The target is a bacterial DUF4242 domain-containing protein.

Target sequence: MTEARRYEVYLPLKYNDGRNIEPEKFEQTTEELLGKFTGLTMMQRRAETALHGLWKHAGQLYKDEIILYIVYNYETDDANLFFTEYKEILKERFAQIEIFIIAIPIEVF

Starting minibinder sequence: ESELFKLAKLAIKIFDSGNPKKIRKMLEVFKKAFEKKGIEAPVDIVKSVEAAKSERERYRLLIIILSIAEYLEDSLEEIIEELKEIAEENN

Structure prediction before any mutation:
Amino acid sequence: MTEARRYEVYLPLKYNDGRNIEPEKFEQTTEELLGKFTGLTMMQRRAETALHGLWKHAGQLYKDEIILYIVYNYETDDANLFFTEYKEILKERFAQIEIFIIAIPIEVF
Amino acid sequence: ESELFKLAKLAIKIFDSGNPKKIRKMLEVFKKAFEKKGIEAPVDIVKSVEAAKSERERYRLLIIILSIAEYLEDSLEEIIEELKEIAEENN
């Protein structure tokens, strides 16, 4: 039985002081992920959450501050090791104490 | 109005209260729910939110958590009830 995983990488669009993060850093991240996961096709640049309307209800505190990269991988062990190490690279690149990378189990039919 | 929308409103209300005890309880509810669903995360969400030094960083983390909560579909009603109880506490 082969278990596939969907990996989601949540990145800020702005530094903690509110300055926009340089587009080059997102371009570098995109190239790295595409290079590592050749043959995997799903990547989203913006986590416009299903909560966009909720953001407006909450006084629109921090609109559009998150971008989401989505990677599907059918070779689970290799991707887990990669993302464990990659998280540390992203923390430094994006000047964050923590970078959220989650793995969601999926079944391939 | 979707269950995710109801959950998000409660979570934002708890965050807006500024009450660290209520916020911690809410984050533990999410942490437990994610673990039960098999969602793997490399970080302790309670520790991460409590370490955040600015309101921008805190609310960014909340939005990430709520985005992940979308995957909790069958558990949302239970979580909503837990958050209602937290929001109504007197402290």

All structures and binding effects described here were predicted by computation, not measured.

## Design 1: I68Q/E70N

In the starting binder, the first template, I68 in helix 4 lay against target Y10 and I102, while E70 had no consistent partner. I68Q/E70N produced a large predicted loss. The complex could not be modelled reliably. A polar amide probably suits that hydrophobic patch poorly, although E70N may have contributed.

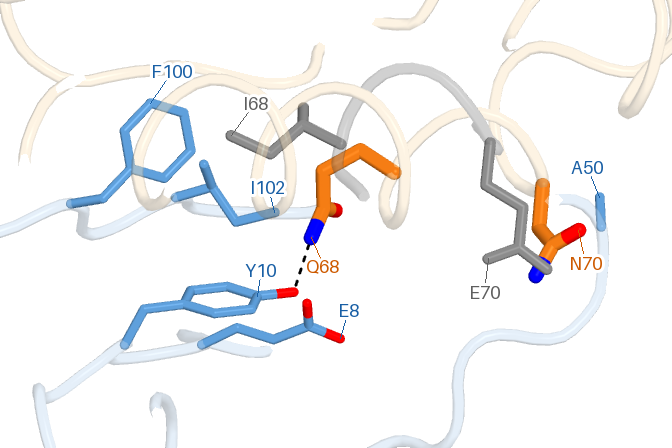
I68Q/E70N near target Y10, F100 and I102, with old side chains gray, new ones orange and target residues blue. Each close-up shows one of several predicted models, with close polar atoms joined by dashes; the text counts only contacts that most of the models share.

## Design 2: I63Y/I68F

This pair put aromatic rings in place of I63, which touched target W55, and I68. Predicted binding was far weaker, again without a dependable pose. Either ring may have been too bulky, so hydrophobicity alone may not suffice on this face of helix 4.

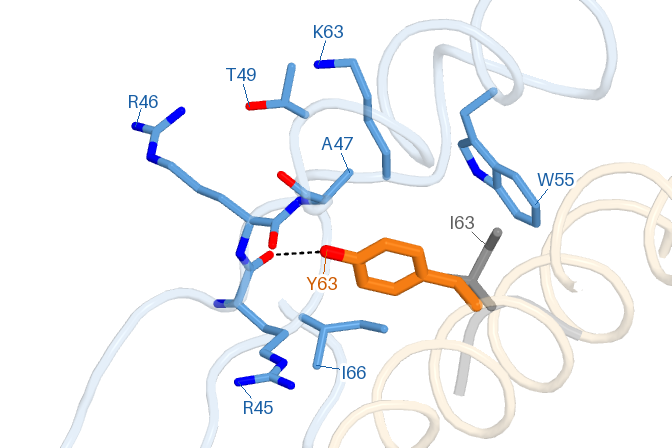
I63Y near target R45, W55 and I66.

## Design 3: L4E

Binder L4, in helix 1, only grazed target A50. L4E was predicted to be neutral. The glutamate remained just as peripheral, which probably explains why a charge was tolerated.

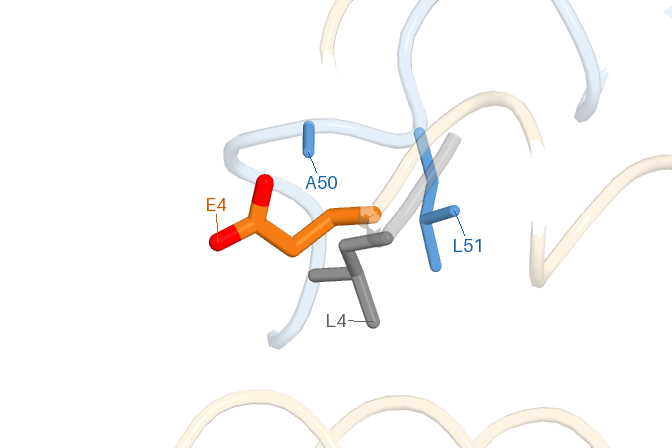
L4E near target A50 and L51.

## Design 4: R56E

R56, in helix 4, touched target N16, G18 and Y62 and formed a salt bridge with target E65, but also sat near the positive target K14. R56E ranked lower. Of those contacts, the glutamate kept only Y62. Losing the bridge and facing an acidic neighborhood probably outweighed any relief of repulsion from K14.

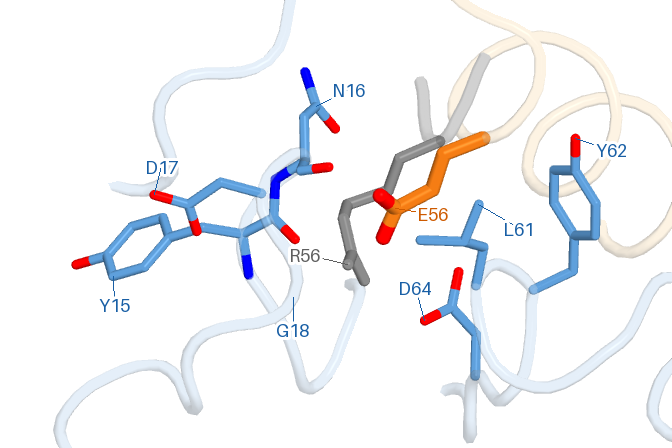
R56E near target N16, G18, Y62 and D64.

## Design 5: P42S

P42, in a binder loop, rested against target K87. P42S was predicted to be beneficial and became the template. The serine hydrogen-bonded to the backbone of target I99 and I101, while its own backbone bonded to target K87 and the I101 backbone. Proline has neither a backbone NH nor a hydroxyl, so serine probably let the loop pair with the exposed edge of the target strand.

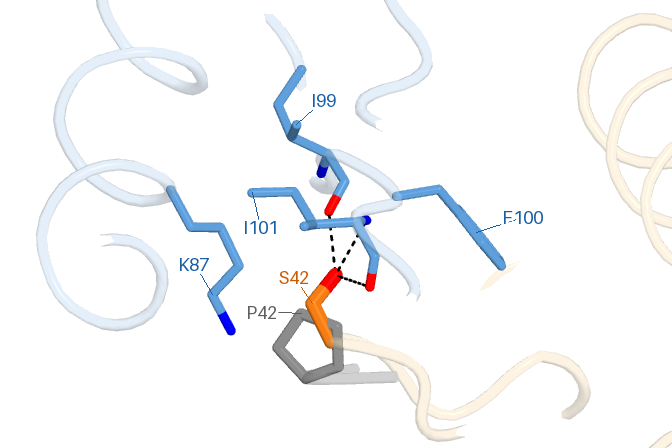
P42S near target K87, I99 and I101.

## Design 6: F5W/I39A

F5, in helix 1, touched target A50, and I39, in the loop, touched target I102. F5W/I39A came out behind in the prediction. The tryptophan lay against target G53 and L54, while the alanine lost I102 and only skimmed target A103, I104 and P105. Reduced hydrophobic cover of the strand is a plausible cause, but the changes were not tested separately.

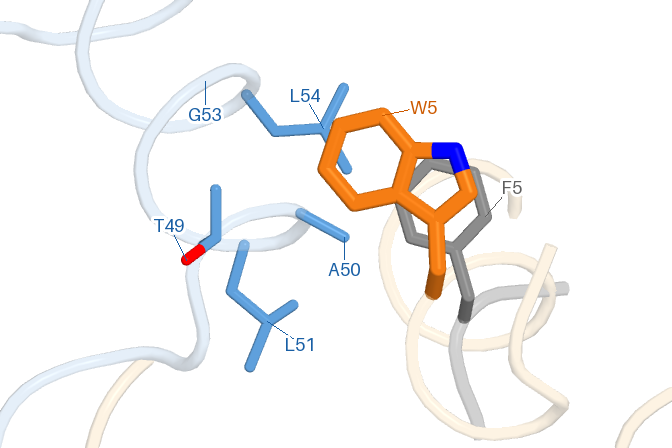
F5W near target A50, G53 and L54.

## Design 7: L61M/I63Q

In helix 4, L61 contacted target F100 and I63 contacted target I66. L61M/I63Q gave a predicted gain, and both changes were carried forward. The methionine reached target I97 as well as F100. The glutamine touched target W55 and I66 and hydrogen-bonded to the backbone of target Y62. The flexible methionine may have fitted better, or the amide may have satisfied a free backbone group.

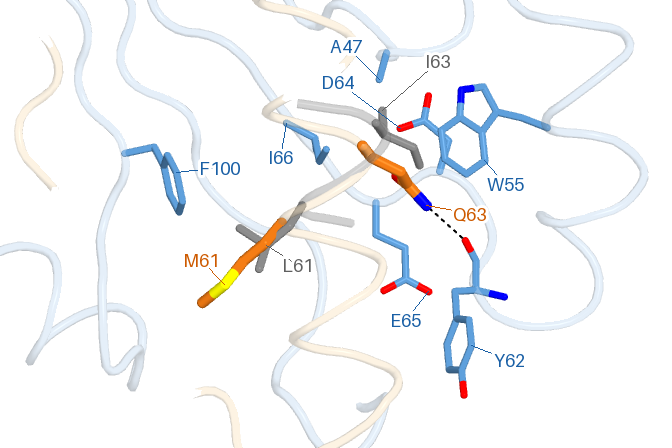
L61M/I63Q near target W55, Y62, I66 and F100.

## Design 8: S48P/E57P

S48, in helix 3, lay against target E98 and F100, and E57, in helix 4, hydrogen-bonded to target N16. With S48P/E57P, predicted binding was essentially unchanged. The prolines still touched E98 and N16, respectively, but the F100 contact and the hydrogen bond disappeared. Neither interaction therefore seemed essential.

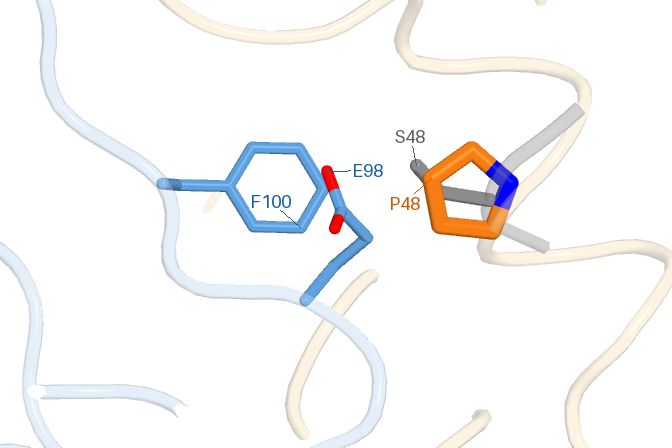
S48P near target E98 and F100.

## Design 9: V43F/Q63I

V43, in the loop, touched target E98 and F100, while Q63 touched target W55 and I66 and bonded to the target's Y62 backbone. V43F/Q63I ranked level with the template, which was kept. The phenylalanine extended to target I102, and the restored isoleucine traded the hydrogen bond for packing against Y62. Both positions may be permissive, or a gain at one may have masked a loss at the other.

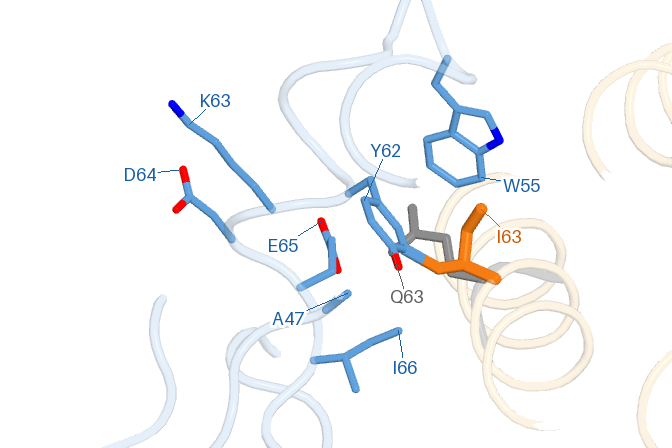
Q63I near target W55, Y62 and I66.

## Design 10: F5E/Y71K

F5 now lay against target L54. Y71, in helix 4, hydrogen-bonded to target R6 and E8 and touched target I104. The prediction for F5E/Y71K was neutral. The glutamate touched target T49, while the lysine formed a salt bridge with E8 and lay along target I102 and I104. That bridge may have been offset by the lost hydrogen bonds and repulsion from R6.

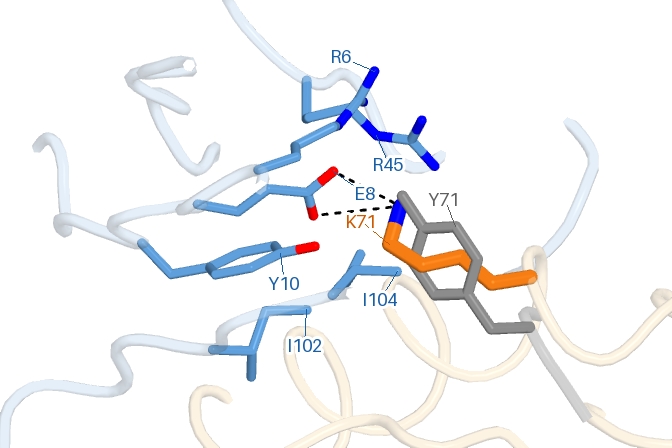
Y71K near target R6, E8, I102 and I104.

## Design 11: A8K/S67M

A8, in helix 1, contacted target L51, and S67, in helix 4, only brushed target Y10 and A47. Predicted binding was stronger with A8K/S67M, which became the template. The lysine kept L51 and formed a salt bridge with target E48, despite lying near the positive target R45. The methionine settled against target Y10, R45, R46 and I66, and binder E70 gained a bridge to R45. Filling underused space and pairing charges could both have helped, in unknown proportions.

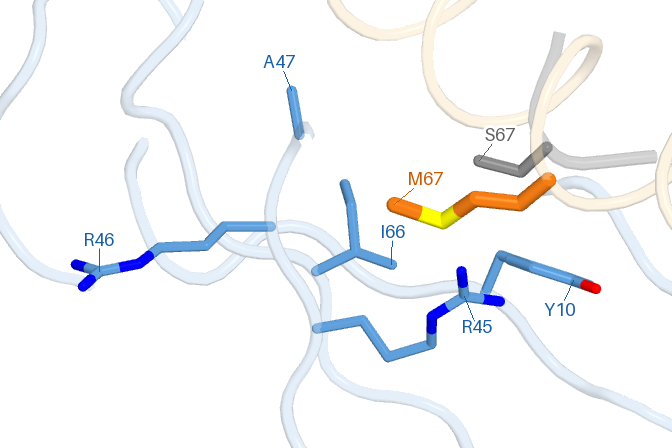
S67M near target Y10, R45, R46 and I66.

## Design 12: I39H/I68K

Binder I39 and I68 both touched target I102, and I68 also met target Y10. I39H/I68K was predicted to be strongly deleterious, and no credible pose emerged. Polar or charged groups probably cover this patch badly. Glutamine, phenylalanine and lysine at 68 all accompanied large losses, suggesting a need for both the shape and the hydrophobicity of isoleucine, though each came with a second change.

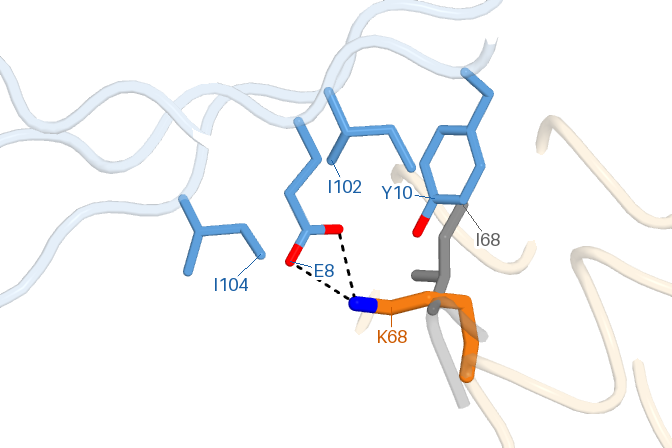
I68K near target Y10, I102 and I104.

## Design 13: K9Y

K9, in helix 1, leaned on target L54. K9Y made no appreciable difference to the prediction. The tyrosine touched the same leucine, so a ring and a lysine's aliphatic stem appeared to serve equally well.

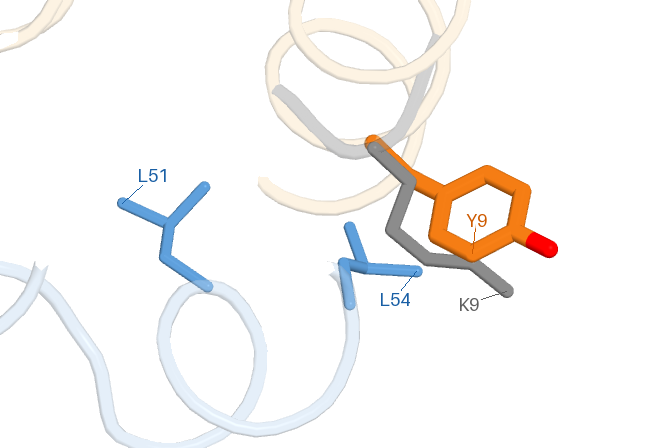
K9Y near target L51 and L54.

## Design 14: I45V/S48L

In helix 3, I45 contacted target F100 and S48 contacted target E98. I45V/S48L brought a predicted loss. The valine still touched F100 and the leucine reached both target residues, but binder M61 lost target I97. The leucine may have crowded M61, or the smaller valine may have covered F100 less well. The contacts do not settle the cause.

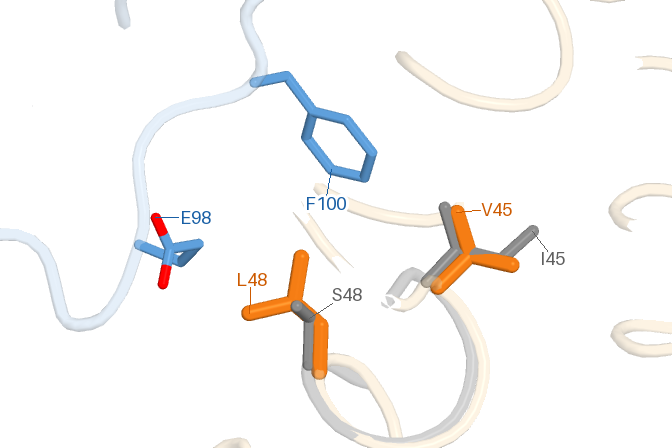
I45V/S48L near target E98 and F100.

## Design 15: S48G

S48G removed the side chain that touched target E98. The design ranked about even with the template. The glycine scarcely reached E98, and binder M61 shifted from target I97 to E98. The serine evidently contributed little, and losing the I97 contact was probably not enough to explain design 14.

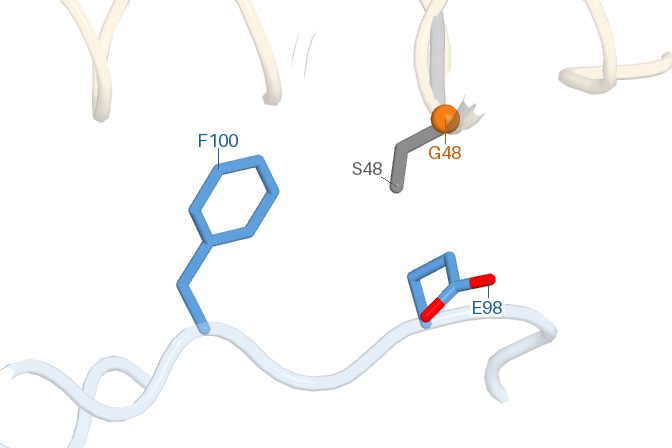
S48G near target E98 and F100.

## Design 16: E40L/Y59F

E40, in the loop, formed a salt bridge with target R5 and a backbone hydrogen bond with target A103. Y59, in helix 4, touched target W55, A58 and L61. E40L/Y59F was predicted to be neutral. The leucine lost the bridge but kept the backbone bond, and the phenylalanine exchanged target L61 for Y62. Backbone pairing at 40 and a ring at 59 may matter more than the charge or the hydroxyl.

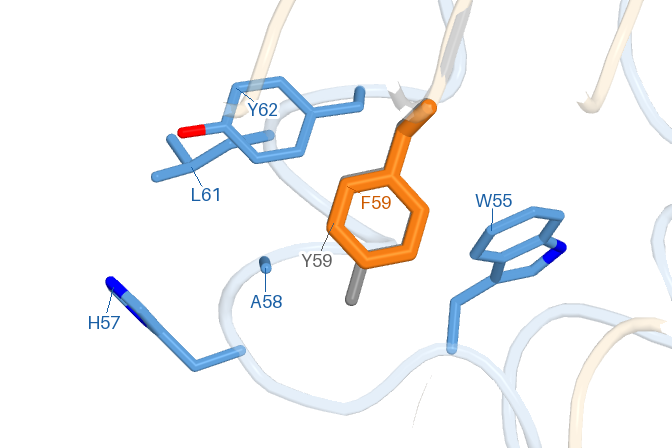
Y59F near target W55, A58, L61 and Y62.

## The final binder

Design 11 was the best overall. It carried A8K/P42S/L61M/I63Q/S67M, ranked far higher than the starting binder and had a confidently predicted interface.

Final sequence: ESELFKLKKLAIKIFDSGNPKKIRKMLEVFKKAFEKKGIEASVDIVKSVEAAKSERERYRMLQIILMIAEYLEDSLEEIIEELKEIAEENN

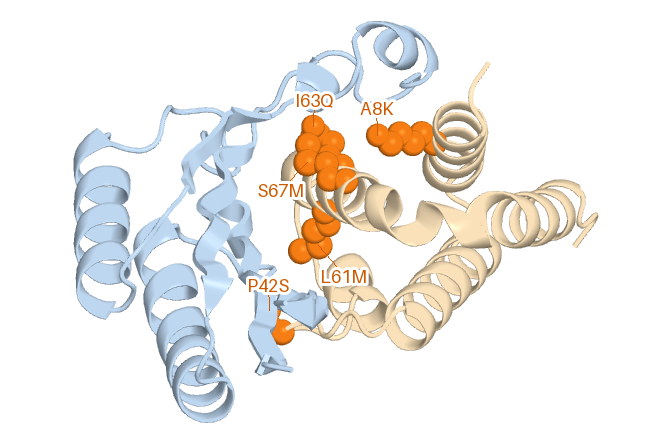
The final complex, with the target pale blue, the binder pale orange and side chains that differ from the start as orange spheres.

## What the predictions favor

The predictions favor hydrophobic cover of target Y10, I66, F100 and I102, supplied by binder I39, I45, M61, I64, M67 and I68. Isoleucine at 68 looks especially worth keeping. The methionines at 61 and 67 each arrived in a favorable pair, alongside Q63, which bonded to the target backbone, and K8, which bridged to target E48.

The clearest single gain was serine at binder 42, whose hydroxyl and backbone bonded along the target strand at I101. At binder 56, arginine was preferred beside the target's acidic D64 and E65. Binder R60 also bonded to target K14, N16, Q96 and D64 in the final model, but like I64 it was never varied.

Binder positions 4 and 9 tolerated quite different side chains, and 48 accepted glycine. The changes to avoid, on these predictions, are polar, charged or aromatic replacements at 68, an acid at 56 and proline at 42. Shrinking or polarizing I39, placing tyrosine at 63 and combining a smaller residue at 45 with a larger one at 48 also look risky, although that evidence comes only from paired changes.